Changing a nanobody against an antibiotic biosynthesis monooxygenase

The target was an antibiotic biosynthesis monooxygenase from Actinomycetota, possibly a single domain of it: MDPLYLVAVIKPKAEGAATVREFLDSMIAATRDEDGCEMYDLVVGDDDPSTWLMIEKWSSREHWDAHMVTPHVAKGNEALAGLLREPTELRFYSAK

The starting nanobody, numbered sequentially along its chain rather than by an antibody scheme, was: QVQLVETGGGLVQTGGSLRLSCKASGRTSIILTMGWFRQAPGKERDFVAKILWRMGSTTYADSVKGRFTISRDNASNMVYLLMNNLKPEDTAVYYCAASKHFGIGVIEPKDYNYWGQGTQVTVSS

Co-folded model of the target and the binder:
Amino acid sequence: MDPLYLVAVIKPKAEGAATVREFLDSMIAATRDEDGCEMYDLVVGDDDPSTWLMIEKWSSREHWDAHMVTPHVAKGNEALAGLLREPTELRFYSAK
Amino acid sequence: QVQLVETGGGLVQTGGSLRLSCKASGRTSIILTMGWFRQAPGKERDFVAKILWRMGSTTYADSVKGRFTISRDNASNMVYLLMNNLKPEDTAVYYCAASKHFGIGVIEPKDYNYWGQGTQVTVSS
Repeated sequence: MDPLYLVAVIKPKAEGAATVREFLDSMIAATRDEDGCEMYDLVVGDDDPSTWLMIEKWSSREHWDAHMVTPHVAKGNEALAGLLREPTELRFYSAK
Repeated sequence: QVQLVETGGGLVQTGGSLRLSCKASGRTSIILTMGWFRQAPGKERDFVAKILWRMGSTTYADSVKGRFTISRDNASNMVYLLMNNLKPEDTAVYYCAASKHFGIGVIEPKDYNYWGQGTQVTVSS
């Protein structure tokens, strides 16, 4: 199985950032316990601190597909509604 | 690249039904959300419905809620829009769209990366 690499681009509204961070911390803890989660790290852009990235590595696309239908992803999607400047974008990468 | 092709448009009387189809092809594994938009003459593209590709959660514009149903067939990479109880106000070009964005708020044209060519729906009195 080929590993999957992706980045989630998260752009909290200024007034929602603390709430978004709290929900992301909970989601990070739950996600790191999932089968096949090899990396799930929230980072911030030094050049644009208002944009956050979730850096992800999964053992396979199938593991990530299962992640996307978990209750904690669904809860995060609902909790973040209205708190972002734009919907979260996912960008997929392959190892070189 | 993702390519989207709509079919199923046409002329129908008030109260009638149509089912639009959209086939996605190409690099479909990057799709997170599929949606339908419509554009009446002289108007902007308006949101109709969307579906989260993997989770299956749906969202509808208030004007179509209860009359339209979006659905998907993952095996065939198809998205459908079943339109019941059609009204003259539903007359528009309907566009299928695909997005690399995820979440409840994927409801504006700028949130969508790939677009079909559109199919005309005309609802006569």

All structures and binding outcomes here came from computation, and none were measured.

The first trial made the change L32Q in the binder's CDR1, and it was predicted to boost binding. Leucine had packed against L90 and F92 on a strand of the target, and glutamine lay against the same residues. Glutamine can offer its methylene groups to a hydrophobic neighbor while leaving its amide to water, which might suit a partly exposed position, but the contacts did not explain the gain. The L32Q design became the incumbent.

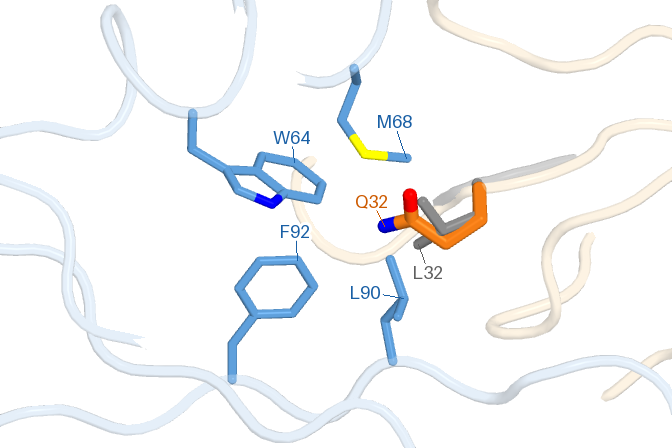
L32Q is shown with target residues W64, M68, L90 and F92, with the old side chain in gray, the new one in orange and the target's residues in blue. Throughout, dashed lines are the polar contacts of just the one model drawn; the discussion ignores those that don't recur across predictions.

Trial 2 tried I30F, also in CDR1, and underperformed the incumbent in silico. Both isoleucine and phenylalanine touched the target's F92, so the ring found no new partner. Meanwhile, the salt bridge between the binder's K100 and the target's E89 disappeared. The bulkier side chain may have nudged the binder enough to disturb that pair. I30 stayed.

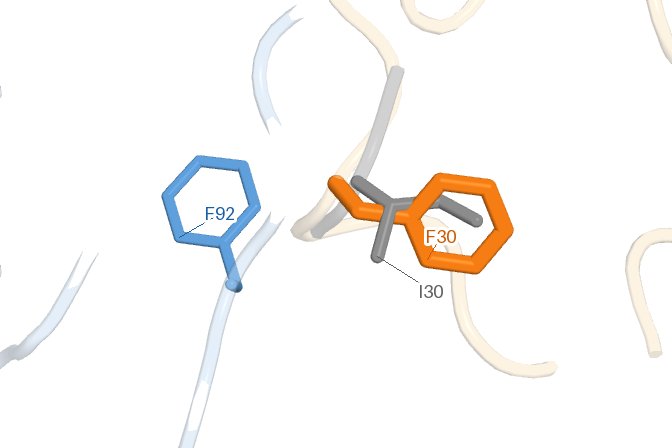
I30F is shown with the target's F92.

With M55L in CDR2, trial 3 left predicted binding essentially unchanged. Methionine had rested on V73 and A74 in a helical part of the target, while leucine kept A74 and exchanged V73 for V69. One hydrophobic contact replaced a similar one, which suggested a patch with some tolerance for side-chain shape. The incumbent kept M55.

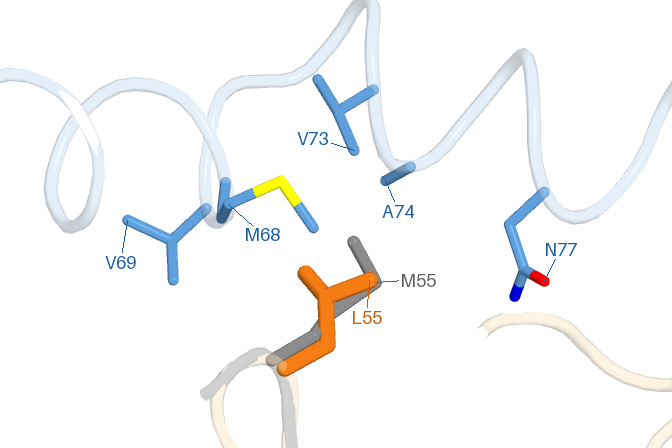
M55L is shown with target residues M68, V69, V73, A74 and N77.

Trial 4 introduced D111R in CDR3, and predicted binding was sharply reduced. The aspartate had sat against P87 in a target loop, but the arginine variant could not be placed on the target with confidence, leaving no new contacts to read. A short acid had become a long base, so either bulk or reversed charge could have unsettled this part of CDR3. The change was dropped.

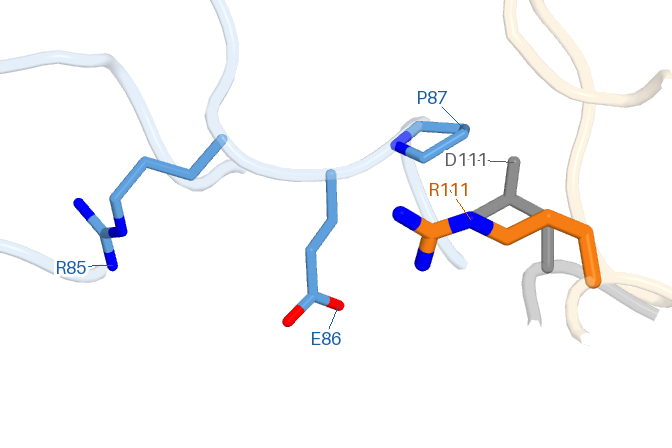
D111R is shown with target residues R85, E86 and P87.

F102M, the CDR3 change in trial 5, was far inferior by the score. The phenylalanine had packed against the target's M68, V73 and N77 while its backbone hydrogen-bonded to that of T88, so it linked the helical surface to the neighboring loop. With methionine, no reliable complex emerged. Methionine is hydrophobic too, but a flexible chain probably could not fill the space as a flat, rigid ring did. F102 was retained.

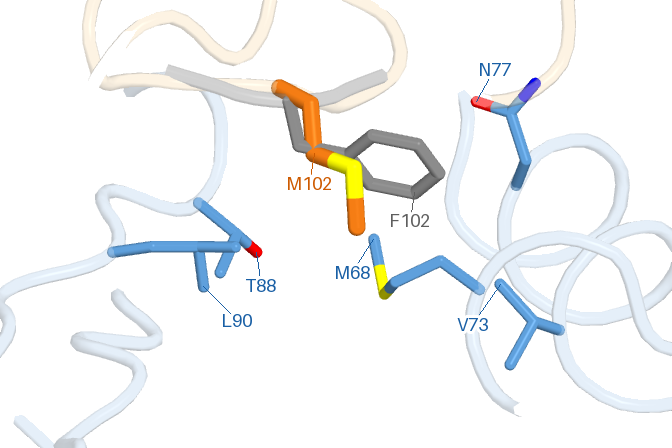
F102M, laid onto the earlier design's pose, is shown with target residues M68, V73, N77, T88 and L90.

Next door, trial 6 made G103M, which was predicted to diminish binding greatly. The glycine had only grazed the target's N77, and the variant had no dependable binding mode. So light a contact hardly accounted for the loss. Glycine takes up little room and allows backbone angles that other residues resist, and CDR3 may have needed either property here. The glycine remained.

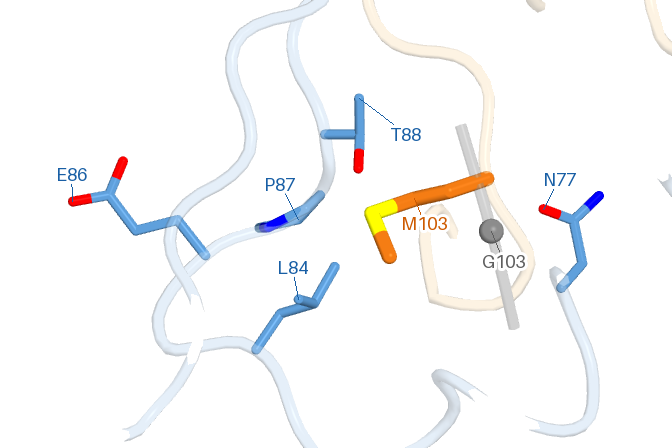
G103M is shown with target residues N77, L84, E86, P87 and T88.

In trial 7, K100Y in CDR3 underperformed badly in silico. The lysine had formed a salt bridge with the target's E89 and a backbone-to-backbone hydrogen bond with L90. The tyrosine variant's position on the target was uncertain. Tyrosine could in principle make the same backbone bond, so the missing positive charge or the added ring was the likelier cause. The incumbent stood.

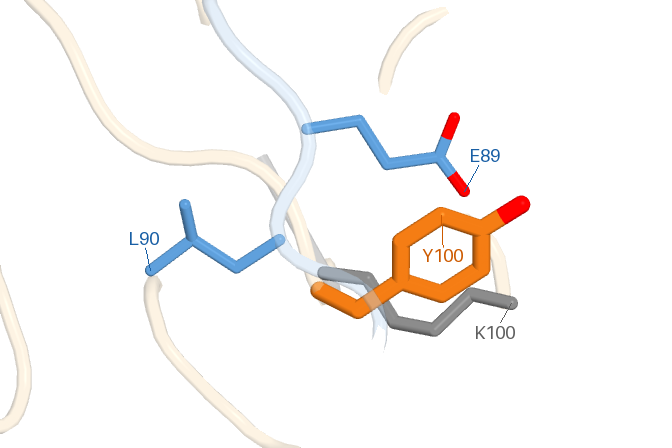
K100Y, laid onto the earlier design's pose, is shown with the target's E89 and L90.

Trial 8 combined F102V/I104H in CDR3, and predicted binding was heavily reduced. In the incumbent, I104 had packed on the target's N77, E78 and A81 and hydrogen-bonded to N77 through its backbone, close to where F102 sat. The variant yielded no trustworthy complex. Valine removed much of the bulk at 102 and histidine made 104 more polar, but their effects could not be separated. Neither was kept.

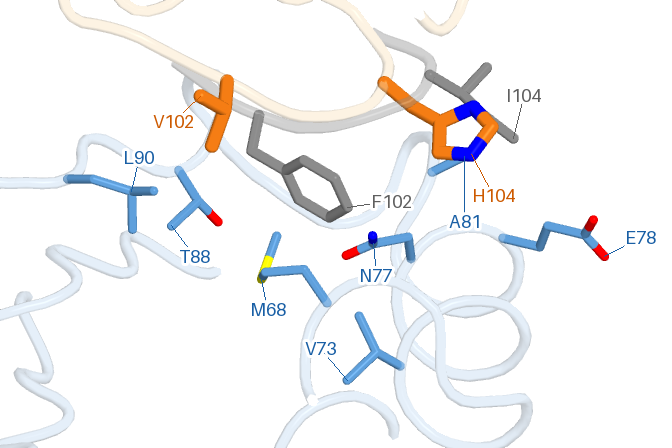
F102V/I104H is shown with target residues M68, V73, N77, E78, A81, T88 and L90.

The change in trial 9 was V106E, again in CDR3, and it was much inferior by the score. Valine had given the target's P87 a compact nonpolar partner, whereas the glutamate variant did not settle convincingly on the target. A proline ring offers a carboxylate nothing to pair with, so placing a charge there may have cost hydration without any return. V106 stayed.

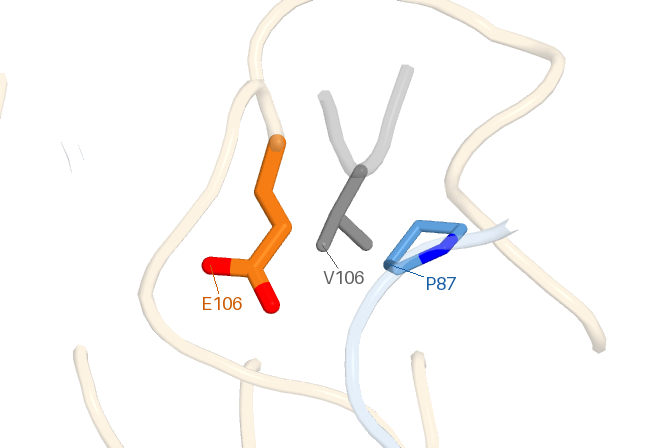
V106E is shown with the target's P87.

Trial 10 paired L52I/F102M, in CDR2 and CDR3, and was predicted to diminish binding severely. The binder's L52 had only brushed the target's N77, while F102 had been closely engaged with it and with M68 and V73. The variant's placement was unreliable. F102M had produced a large loss by itself, so this trial showed only that L52I did not rescue it. Both changes were set aside.

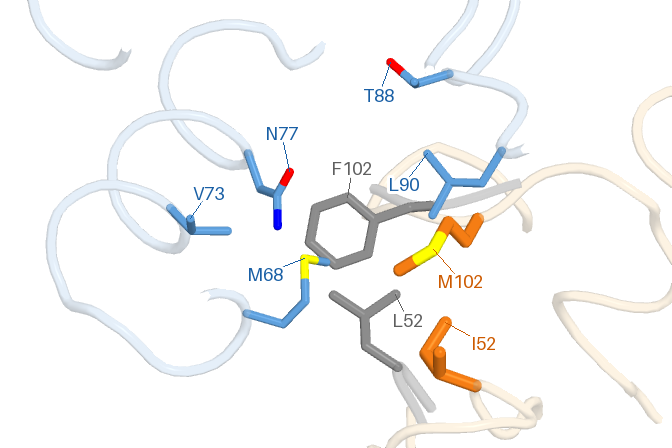
L52I/F102M is shown with target residues M68, V73, N77, T88 and L90.

H101R in CDR3 came in trial 11, and it outperformed the incumbent in silico. Histidine had lain along the target's P87, T88 and E89. Arginine preserved that packing, extended it to E86, formed salt bridges with E86 and E89, and hydrogen-bonded to the backbone of P87. Histidine is mostly uncharged at neutral pH, whereas arginine is long, positive and able to donate hydrogen bonds in several directions, which plausibly suited this acidic stretch. The new incumbent carried L32Q/H101R.

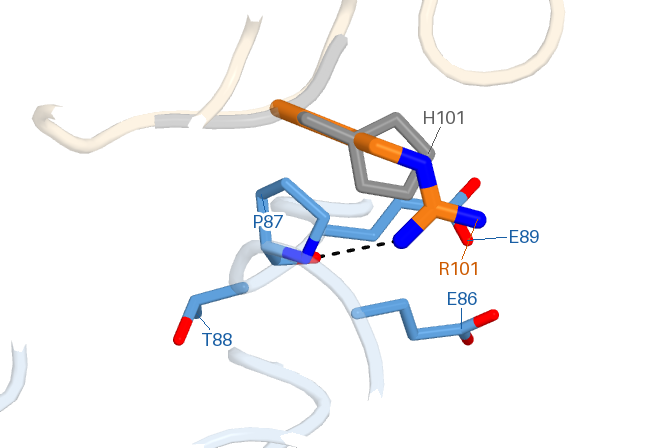
H101R is shown with target residues E86, P87, T88 and E89.

Trial 12 tested F102L, and predicted binding was greatly reduced. In place of the ring's contacts with the target's M68, V73 and N77, there was no credible arrangement to inspect. Leucine, like methionine, preserved the nonpolar character, so the site appeared to need phenylalanine's size and shape as well. The incumbent was unaltered.

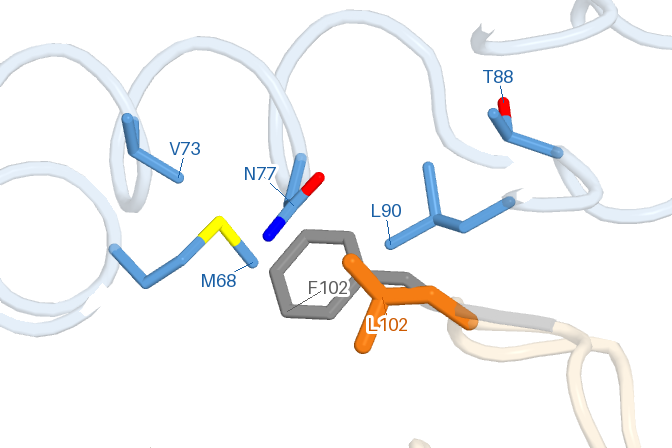
F102L is shown with target residues M68, V73, N77, T88 and L90.

For trial 13, the changes were M55Y/F102Y, and the design was far inferior by the score. M55 and F102 had both touched the target's V73, and with tyrosines at these positions the complex could not be modelled confidently. The added hydroxyl at 102 may have fitted poorly among nonpolar neighbors, or the new ring at 55 may have crowded the helix. Neither change was tested alone, and neither was carried forward.

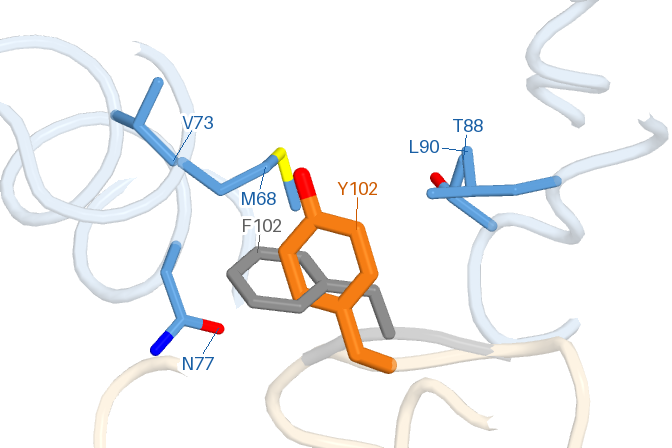
The F102Y change, laid onto the earlier design's pose, is shown with target residues M68, V73, N77, T88 and L90.

Trial 14 took L52I by itself, and it was predicted to diminish binding. Isoleucine skimmed the target's N77 just as leucine had, so the contacts gave no explanation. Isoleucine branches closer to the backbone, which might have disturbed how CDR2 sat against the rest of the binder. L52 was kept.

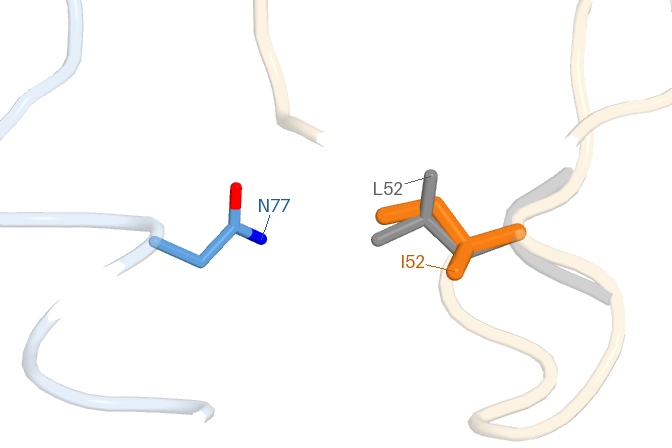
L52I is shown with the target's N77.

Under S29D/G105E, in CDR1 and CDR3, predicted binding was improved in trial 15. Serine had packed on the target's R61 and made a backbone hydrogen bond to it, and aspartate kept both interactions while adding a salt bridge. At 105, glycine had made only glancing contact with the target's P87, while glutamate reached the backbone of G82 with a hydrogen bond. The binder's I104 lost its contact with A81. Either new polar interaction could have helped, and the gain belonged to the pair. Both changes joined the incumbent.

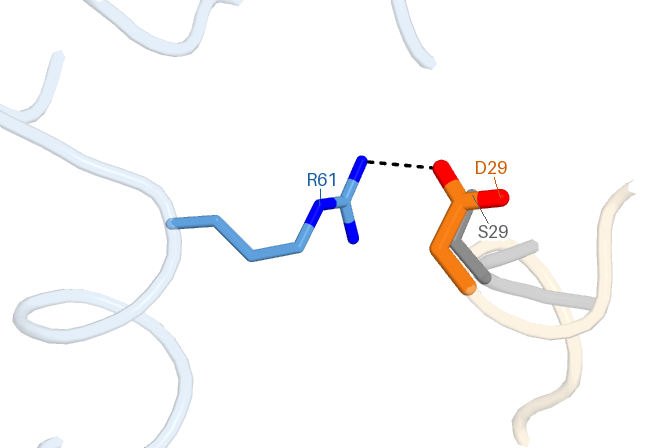
The S29D change is shown with the target's R61.

Trial 16 made D29Y/D111E, and predicted binding was about unchanged. Tyrosine gave up the salt bridge and backbone hydrogen bond to the target's R61, but still packed against it and also reached F92. Glutamate at 111 rested on P87 as aspartate had, with the same charge. Extra packing at 29 may have offset the lost polar bonds, although opposing effects of the two changes could not be excluded. The incumbent kept both aspartates.

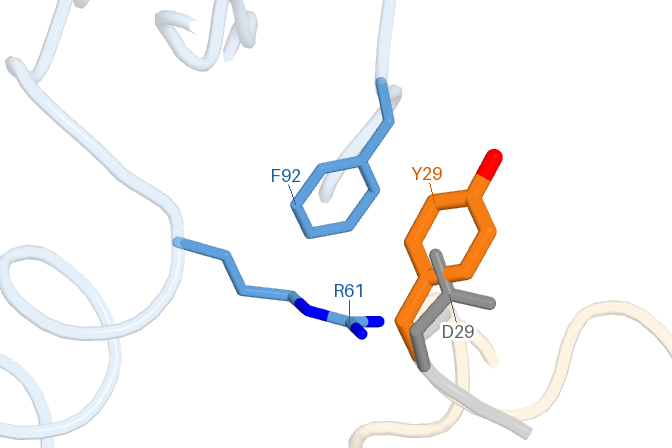
The D29Y change is shown with the target's R61 and F92.

Trial 17 applied K100Y to the updated incumbent, and it underperformed by a wide margin in silico. Lysine had been packing on the target's E89 as well as forming the salt bridge and the backbone bond to L90. Once again, tyrosine left the binder without a well-supported position. Even with R101 now also paired to E89, the lysine appeared hard to spare, and it stayed.

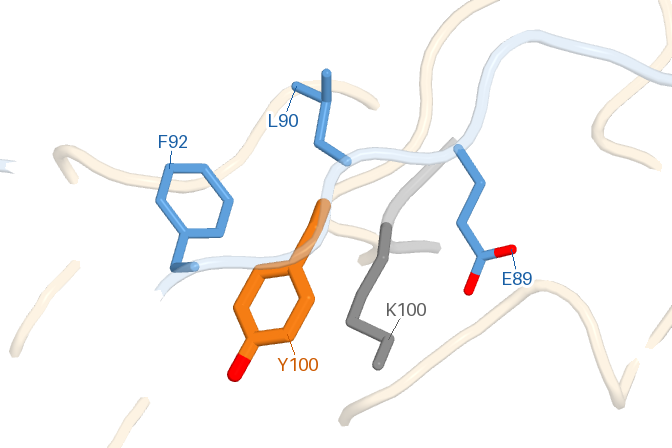
K100Y is shown with target residues E89, L90 and F92.

The best design overall was the incumbent from trial 15, carrying S29D/L32Q/H101R/G105E. It was far superior to the start by the score, and its interface was predicted with confidence. Its sequence was: QVQLVETGGGLVQTGGSLRLSCKASGRTDIIQTMGWFRQAPGKERDFVAKILWRMGSTTYADSVKGRFTISRDNASNMVYLLMNNLKPEDTAVYYCAASKRFGIEVIEPKDYNYWGQGTQVTVSS

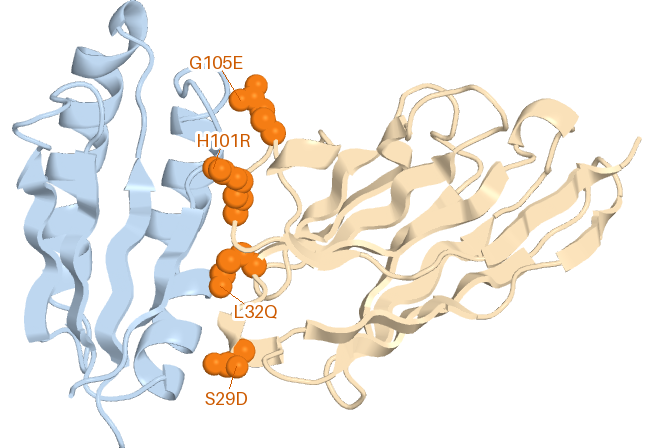
The whole final complex is shown with the target in pale blue, the binder in pale orange and the side chains that differ from the start as orange spheres.

For this target, the predictions favored an interface built around CDR3. They called for lysine at binder position 100 and arginine at 101, facing the target's acidic E89 and E86, and phenylalanine at 102 against M68, V73 and N77. Backbone hydrogen bonds from 100, 102 and 104 tied this loop to the target's L90, T88 and N77. The favored loop also had glycine at 103, compact nonpolar side chains at 104 and 106, and an acid at 111, with the last two resting on the target's P87.

Outside that core, the predictions favored isoleucine at 30 and glutamine at 32 against the target's F92 and L90, leucine at 52, and either methionine or leucine at 55. Acids at 29 and 105, reaching the target's R61 and G82, were favored as a pair. The binder's R54 packed on the target's W64 and M68 and formed a salt bridge with D65, but was never varied. The predictions argued most strongly against replacing F102, putting tyrosine at 100, adding bulk at 103, placing an acid at 106 or putting arginine at 111, and more moderately against phenylalanine at 30 and isoleucine at 52.